# Minibinder mutations against an Acidiphilium low-complexity protein

The target was a low-complexity protein from Acidiphilium, or possibly one domain of it.

Target sequence: MDDRDQTESVIAIHRNAHNLRGARLHQVDFSRAIGRKSVVTRAVFNDCNFDFAELADARLPGCDLARCRFREADLGGVDFTDADLSGGDFTEAITTGMALAGADVRGGDLGALNLLALASFARLKITQSQGDGLLQALRIDLHPDPAG

Starting binder: SEEIVGFVEFLLNAAMNKLKYAEKKEFTDTTRNSVKILIQVLEDSIKELEEDEEVDKEELEEMKKDLEEIIKMFEKLDKKKKKKKKQ

Modelled complex:
Amino acid sequence: MDDRDQTESVIAIHRNAHNLRGARLHQVDFSRAIGRKSVVTRAVFNDCNFDFAELADARLPGCDLARCRFREADLGGVDFTDADLSGGDFTEAITTGMALAGADVRGGDLGALNLLALASFARLKITQSQGDGLLQALRIDLHPDPAG
Amino acid sequence: SEEIVGFVEFLLNAAMNKLKYAEKKEFTDTTRNSVKILIQVLEDSIKELEEDEEVDKEELEEMKKDLEEIIKMFEKLDKKKKKKKKQ
């Protein structure tokens, strides 16, 4: 039995992605795109380049942005609630004010992401090593558990 | 449908911005290929919106007009690029 039992509005987005099969946004160069305050929900952008993009205060909840590159992009205040940002690259991006509640950033390079500067991060999905990096970015010294 | 409208508006802006940048700088093969993909996706998405009775027809006509402008600009740049390669 297929575990993808989809009966919600996500099915509509999934069906739209199927309708755009082959034209699905894969490996598209959006570098320097201007999308400040844009509203795009549950869209699919896989392996796309957003380097230097100006996306401040855009609303991109539920978007599938797996393996997208955002090097030096302005992502300030972007709503990525529940977005798939796995495998992404945020090197030198402006990330202050982003909403990351429910987002998935596993497998990616988080750049200088600062948890204290985010608008939200409840249920943010990270790897253990990314967690260590986030604490180190806050200048919290990590030490091994004491030997018993 | 509202999700498709926001998607289309973003893609229209992105395609136009890429073409304006290419007009001032260089129409690279990467930009050419990306804009070709955007045009294909936009054509398919707008056709889907035409079949959606809840979509504002004036907004849809604006999207069609924007896409026509993008296609014209793309063809102008693409023609220039082909001439340069033959010389």

All structures and outcomes were computed predictions, and none was measured in a laboratory.

## 1. Binder positions 6, 18 and 34

Mutating glycine 6 to phenylalanine, lysine 18 to tyrosine and serine 34 to tyrosine greatly reduced predicted binding. In helix 1, Gly6 had grazed target Val39 and Val40, while Lys18 had formed a salt bridge with target Asp29 and hydrogen bonds with Ser31. Ser34, in helix 2, had bonded to that aspartate's backbone. The mutant could not be placed reliably, perhaps because the added rings crowded the interface.

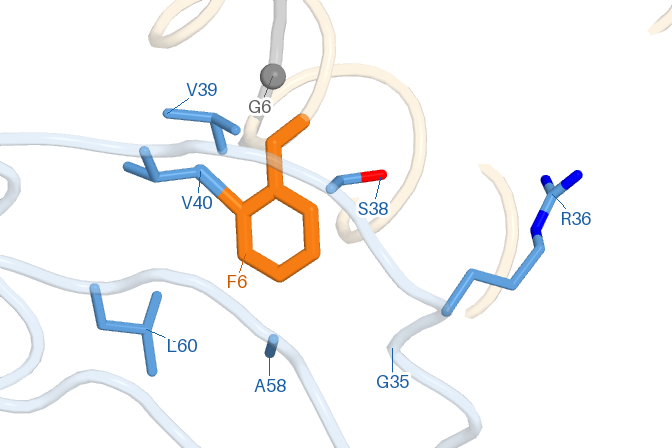
Glycine 6 to phenylalanine near target Val39 and Val40, with the old side chain gray, the new one orange and target residues blue. Throughout, dashed lines are the polar contacts of just the one model drawn; the text goes by what most predictions agree on, which may be fewer bonds.

## 2. Binder positions 18 and 44

With lysine 18 to arginine and aspartate 44 to lysine, the modelled interface deteriorated sharply. Arg18 kept the bonds to target Asp29 and Ser31, and Lys44, at a previously unengaged helix 2 position, brushed target Ile13. The binder shifted, but its contacts did not explain the loss.

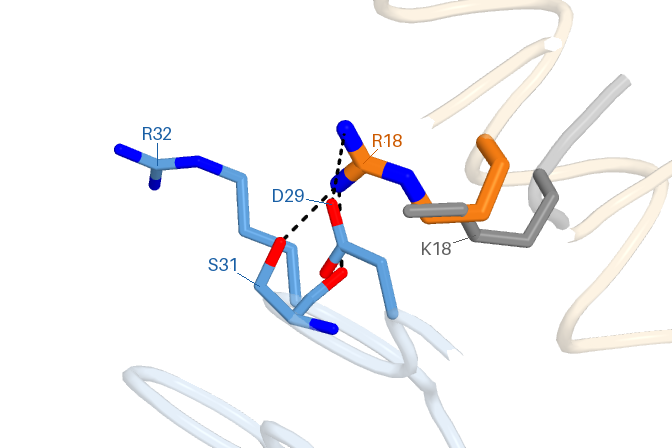
Lysine 18 to arginine beside target Asp29, Ser31 and Arg32.

## 3. Binder positions 3 and 37

Glutamate 3 to aspartate with isoleucine 37 to leucine was strongly disfavored by the calculation. Early in helix 1, Asp3 retained the salt bridge to target Arg42 and added a hydrogen bond to Thr41. In helix 2, residue 37 moved from target Val28 to Leu25, which binder Leu11 no longer reached, suggesting disturbed hydrophobic packing.

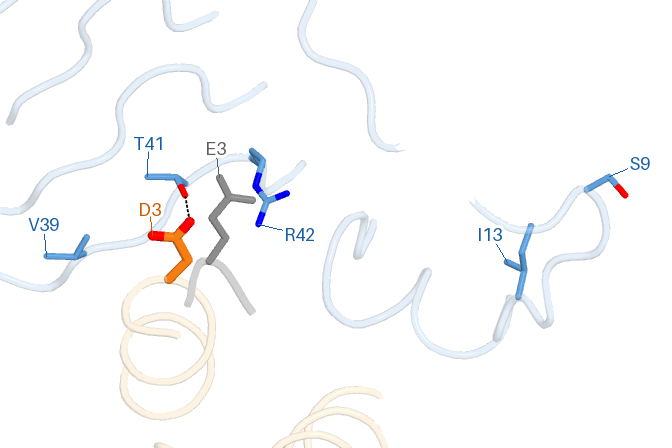
Glutamate 3 to aspartate beside target Thr41 and Arg42.

## 4. Binder positions 17, 34 and 44

Asparagine 17 to valine, serine 34 to arginine and aspartate 44 to tryptophan were together predicted to be very harmful. No dependable complex emerged. Asn17, in helix 1, had rested against target Ile34. As in mutant 1, a large residue replaced the binder's serine, whose backbone bond to target Asp29 may require a small side chain.

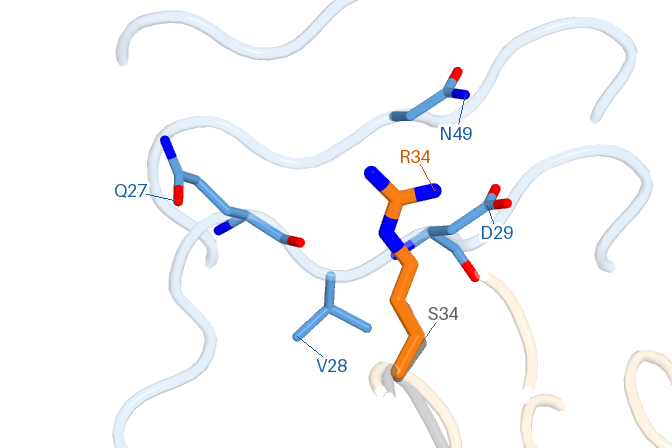
Serine 34 to arginine, overlaid on the earlier pose, near target Val28 and Asp29.

## 5. Binder positions 21 and 48

Tyrosine 21 to aspartate with glutamate 48 to proline left predicted binding essentially unchanged, and the mutant was not kept. Residue 21, in helix 1, lost its packing against target Arg32, while residue 48, in helix 2, remained unengaged. The binder shifted and traded several contacts, so the tyrosine appeared dispensable in this context.

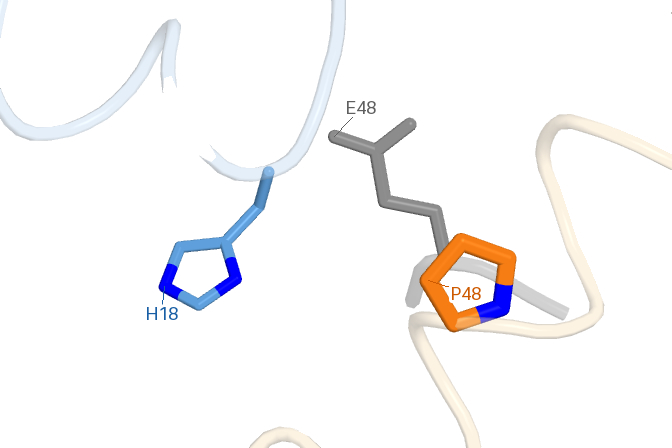
Glutamate 48 to proline near target His18, with the old binder overlaid on the new pose.

## 6. Binder positions 38 and 41

Predicted binding fell steeply after leucine 38 to phenylalanine and valine 41 to isoleucine. In helix 2, Leu38 had contacted target Val28 and Phe30, and Val41 had contacted target Ala23 and Leu25. Both replacements were hydrophobic but larger, and the uncertain placement of the mutant suggested limited room.

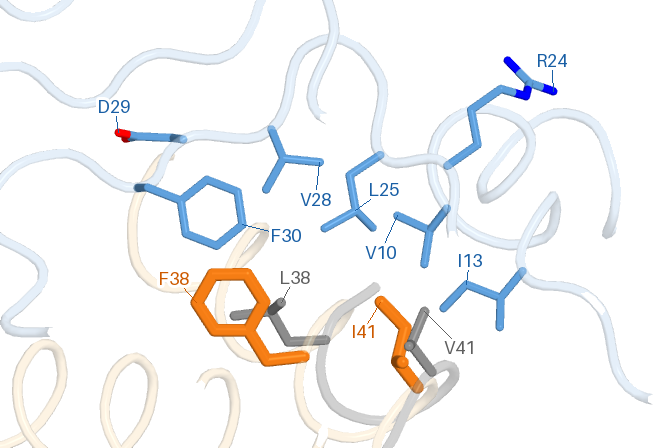
Leucine 38 to phenylalanine and valine 41 to isoleucine near target Leu25, Val28 and Phe30.

## 7. Binder positions 7, 18 and 48

The calculation heavily disfavored phenylalanine 7 to tryptophan, lysine 18 to phenylalanine and glutamate 48 to aspartate, and gave no reliable arrangement. Phe7, in helix 1, had nestled against target Leu25, Ala43 and Phe45, a patch that might not fit tryptophan. The simultaneous changes prevented a firm attribution.

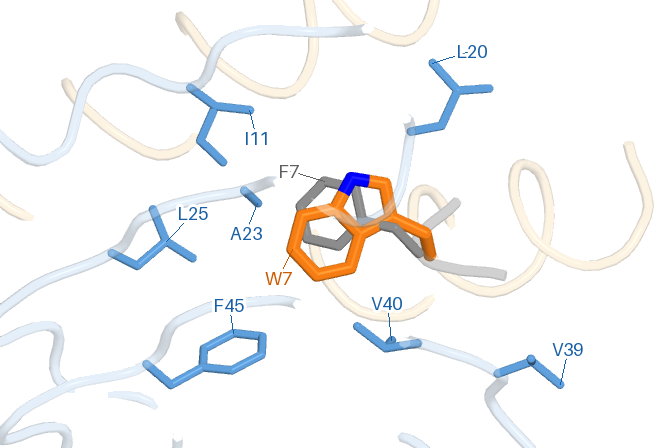
Phenylalanine 7 to tryptophan among target Leu25, Val40 and Phe45.

## 8. Binder positions 7 and 11

Phenylalanine 7 to tyrosine with leucine 11 to alanine made the modelled interface much worse, leaving the binder's position unresolved. Tyrosine brought a hydroxyl to a nonpolar site, and alanine removed most of a helix 1 side chain that had covered target Leu25 and Phe30. Either could have undermined the packing.

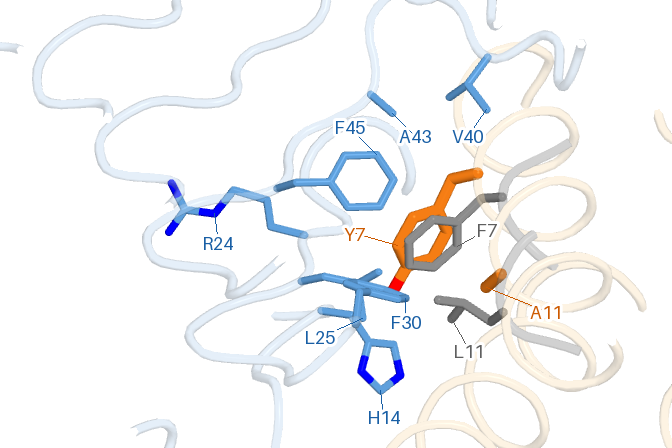
Phenylalanine 7 to tyrosine and leucine 11 to alanine near target Leu25, Phe30 and Phe45.

## 9. Binder positions 17 and 38

Asparagine 17 to histidine with leucine 38 to phenylalanine was predicted to be harmful. His17 stayed against target Ile34 and gained a hydrogen bond to the Arg32 backbone. Phe38 still met target Val28 and Phe30, but the binder shifted and its Leu11 left target Leu25. As in mutant 6, the ring may have been too bulky.

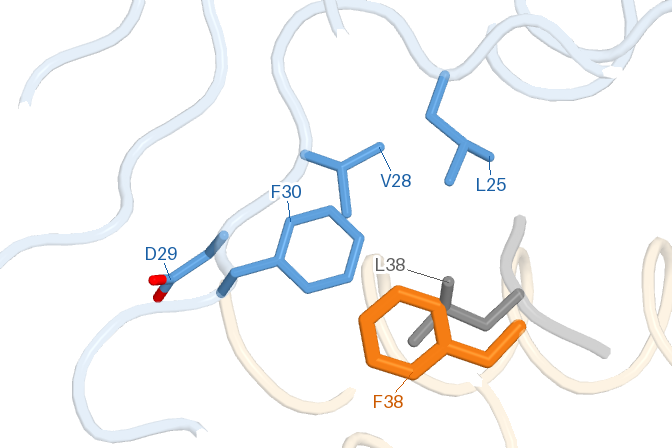
Leucine 38 to phenylalanine beside target Val28 and Phe30.

## 10. Binder positions 17 and 40

With asparagine 17 to serine and glutamine 40 to lysine, the modelled interface improved, and this mutant became the working design. Ser17 kept the packing against target Ile34 and added a hydrogen bond to its backbone. Residue 40, in helix 2, had no steady contact before or after, making the serine the likelier, though unproven, contributor.

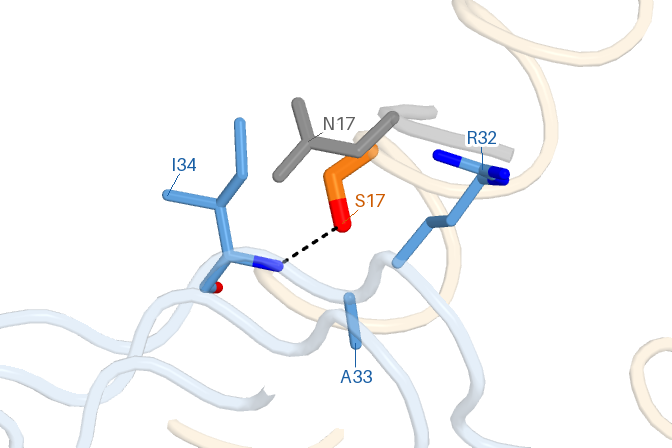
Asparagine 17 to serine beside target Arg32, Ala33 and Ile34.

## 11. Binder positions 3, 37 and 44

Glutamate 3 to aspartate, isoleucine 37 to threonine and aspartate 44 to serine reduced predicted binding. Asp3 lost the salt bridge to target Arg42, the more polar Thr37 moved from target Val28 to Val10, and Ser44 stayed unengaged. Binder Ser17 also let go of target Ile34, so the damage appeared widespread.

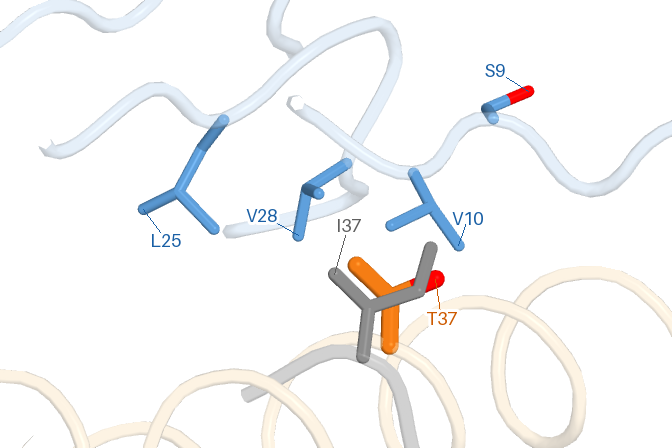
Isoleucine 37 to threonine near target Val10 and Val28.

## 12. Binder positions 13 and 45

The calculation favored asparagine 13 to serine with serine 45 to asparagine, and both were carried forward. In helix 1, Asn13 had only skimmed target Ile34, whereas Ser13 hydrogen-bonded to its backbone. Residue 45, in helix 2, lost a faint contact with target Leu20. A second short polar side chain seemed to suit the loop's accessible backbone.

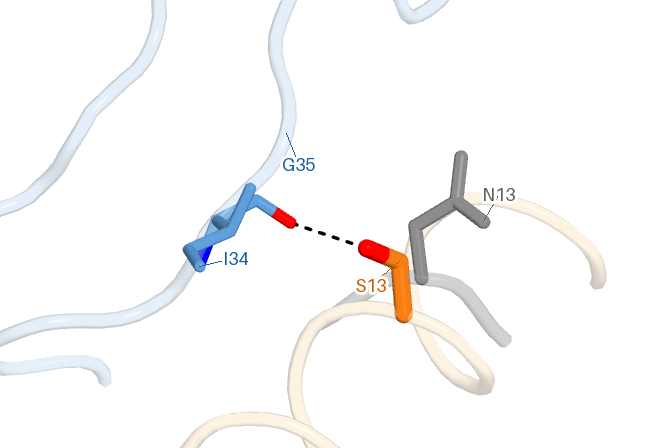
Asparagine 13 to serine beside target Ile34 and Gly35.

## 13. Binder positions 10 and 48

Phenylalanine 10 to tryptophan with glutamate 48 to lysine drastically reduced predicted binding, and no credible complex formed. Phe10, in helix 1, had sat among target Phe30, Gly35, Ser38, Val40, Phe45 and Leu55, while Glu48 had merely grazed target Leu20. A poor fit in this largely hydrophobic pocket was the more plausible cause.

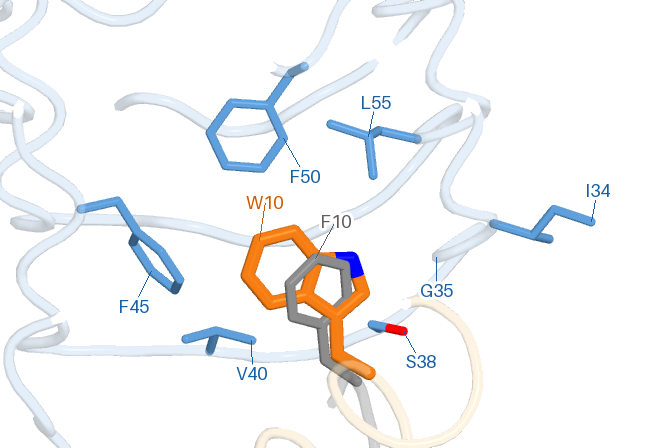
Phenylalanine 10 to tryptophan among target Val40, Phe45 and Leu55.

## 14. Binder positions 7 and 10

The modelled interface deteriorated severely with phenylalanine 7 to isoleucine and phenylalanine 10 to leucine. Both rings had contacted target Phe45, and without them the binder had no well-defined position. Hydrophobicity alone seemed insufficient, with ring size or shape probably mattering at one or both sites.

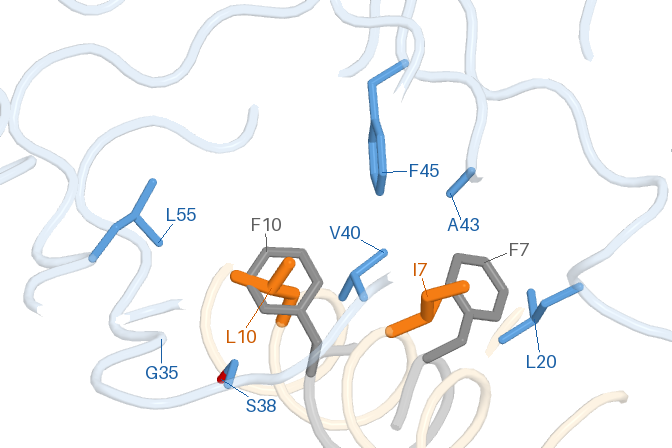
Phenylalanine 7 to isoleucine and phenylalanine 10 to leucine near target Val40, Phe45 and Leu55.

## 15. Binder positions 7, 18 and 40

Phenylalanine 7 to tryptophan, lysine 18 to tyrosine and lysine 40 to isoleucine were predicted to be highly harmful. Placement was again unreliable. Lys40 had been unengaged, so the resemblance to mutant 7 pointed to the larger ring beside target Leu25 and Phe45, the new ring beside target Asp29, or both.

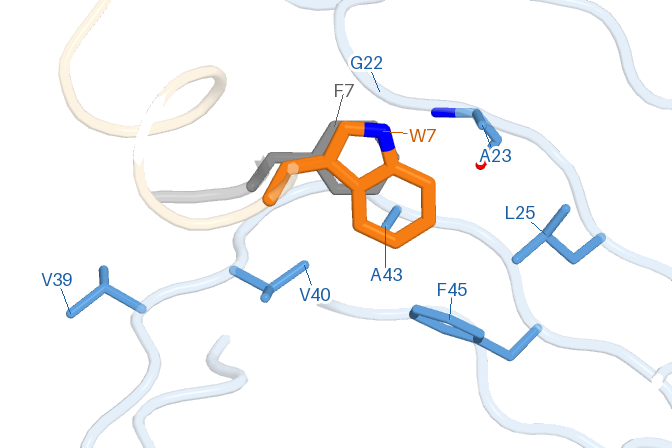
Phenylalanine 7 to tryptophan near target Leu25, Ala43 and Phe45.

## 16. Binder positions 6 and 10

Glycine 6 to alanine with phenylalanine 10 to histidine was strongly disfavored, and the complex could not be modelled with confidence. Alanine added a methyl group close to target Val39 and Val40. Histidine kept a ring at position 10, but a smaller, polar one that probably suited the pocket poorly.

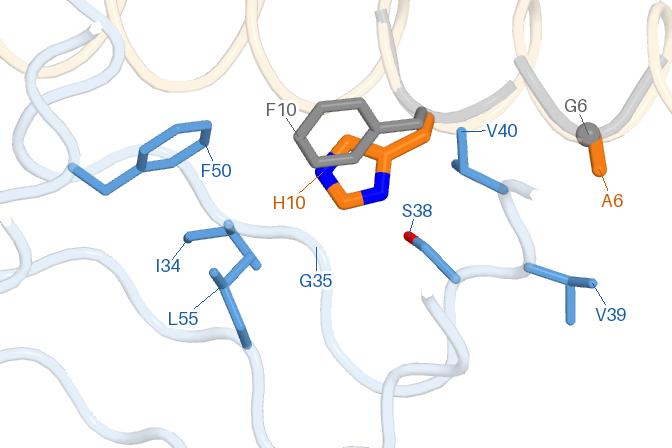
Phenylalanine 10 to histidine and glycine 6 to alanine, overlaid on the earlier pose, near target Val39, Val40 and Leu55.

## 17. Binder positions 3, 17 and 37

Predicted binding dropped markedly with glutamate 3 to aspartate, serine 17 to asparagine and isoleucine 37 to threonine. Asp3 still bonded to target Thr41 but lost the Arg42 salt bridge, and Thr37 remained against target Val28. Restoring Asn17 removed its position's backbone bond to target Ile34, consistent with a preference for serine.

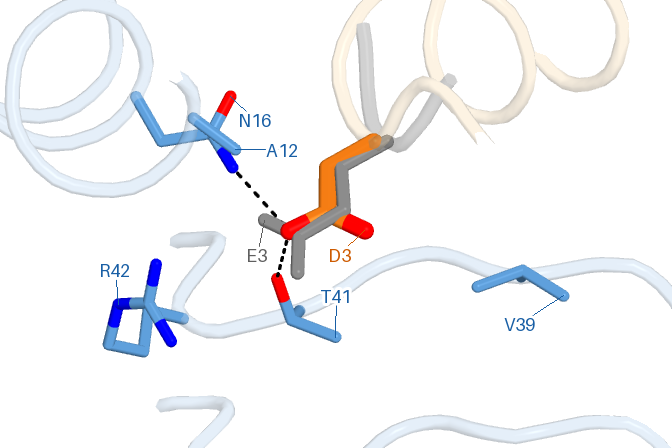
Glutamate 3 to aspartate near target Thr41 and Arg42, with the old binder overlaid on the new pose.

## 18. Binder positions 10, 14 and 48

Phenylalanine 10 to isoleucine, alanine 14 to lysine and glutamate 48 to alanine badly degraded the modelled interface, leaving no trustworthy pose. Besides removing the pocket's ring, the mutations put a long, charged side chain where Ala14, in helix 1, had lain against target Phe30. Either change could have been responsible.

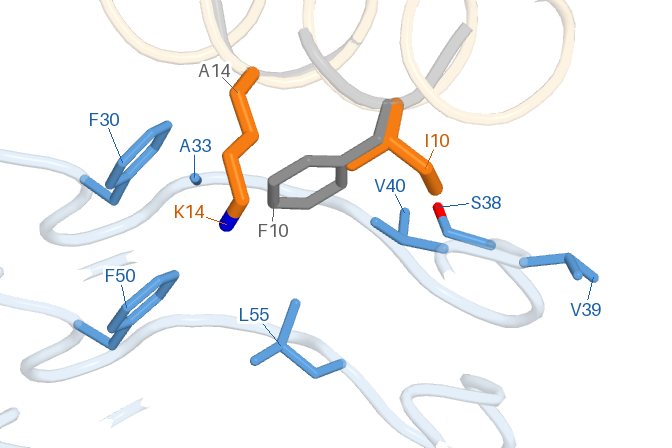
Phenylalanine 10 to isoleucine and alanine 14 to lysine, overlaid on the earlier pose, near target Phe30, Val40 and Leu55.

## 19. Binder positions 3, 18 and 41

Glutamate 3 to aspartate, lysine 18 to isoleucine and valine 41 to serine improved predicted binding, and all were kept. Asp3 preserved the bonds to target Thr41 and Arg42. Ile18 gave up the polar contacts with target Asp29 and Ser31 and packed against Phe30 and Ala33, while Ser41 lightly touched target Gly22 and Leu25.

Binder Ile4 and Asn45 also reached target Gly22, and Phe7 reached target Val40, although Tyr21 lost a hydrogen bond to target Arg32. Compact nonpolar packing at position 18 and reduced bulk at 41 may have let the helices settle better, but neither was tested alone.

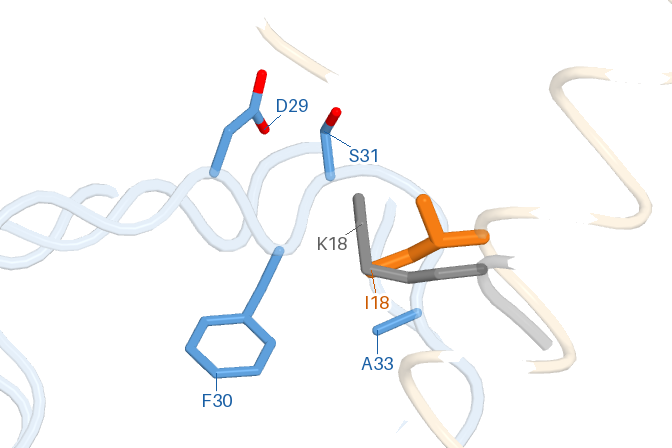
Lysine 18 to isoleucine beside target Asp29, Phe30, Ser31 and Ala33.

## The final design

Mutant 19 was the best overall, with a confidently modelled interface and much better predicted binding than the starting binder. It combined the mutations of mutants 10, 12 and 19.

Final binder: SEDIVGFVEFLLSAAMSILKYAEKKEFTDTTRNSVKILIKSLEDNIKELEEDEEVDKEELEEMKKDLEEIIKMFEKLDKKKKKKKKQ

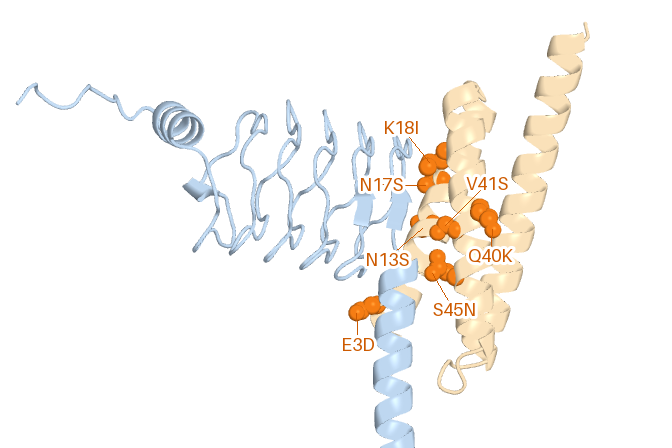
The final complex, with the target pale blue, the binder pale orange and side chains differing from the start shown as orange spheres.

## What the predictions favored

The predictions favored a closely fitted hydrophobic core. Binder Phe7 and Phe10 covered the target surface formed by Leu25, Phe30, Val40, Phe45 and Leu55, and every mutant replacing either ring fared far worse. Binder Leu11, Ala14, Ile37 and Leu38 completed the packing around target Leu25, Val28 and Phe30.

At the edges, the favored side chains were short and polar: serines at binder positions 13 and 17 for the backbone of target Ile34, serine at 34 for the backbone of target Asp29, and asparagine at 45 for that of target Gly22. An acid at position 3 paired with target Arg42, though aspartate appeared in both favored and disfavored mutants. Position 18 accommodated isoleucine without a salt bridge.

The calculations argued against added bulk at binder positions 6, 14, 34 and 38, rings or arginine at 18, and leucine or threonine at 37. Because mutations always came in groups, these single-position preferences remained inferences.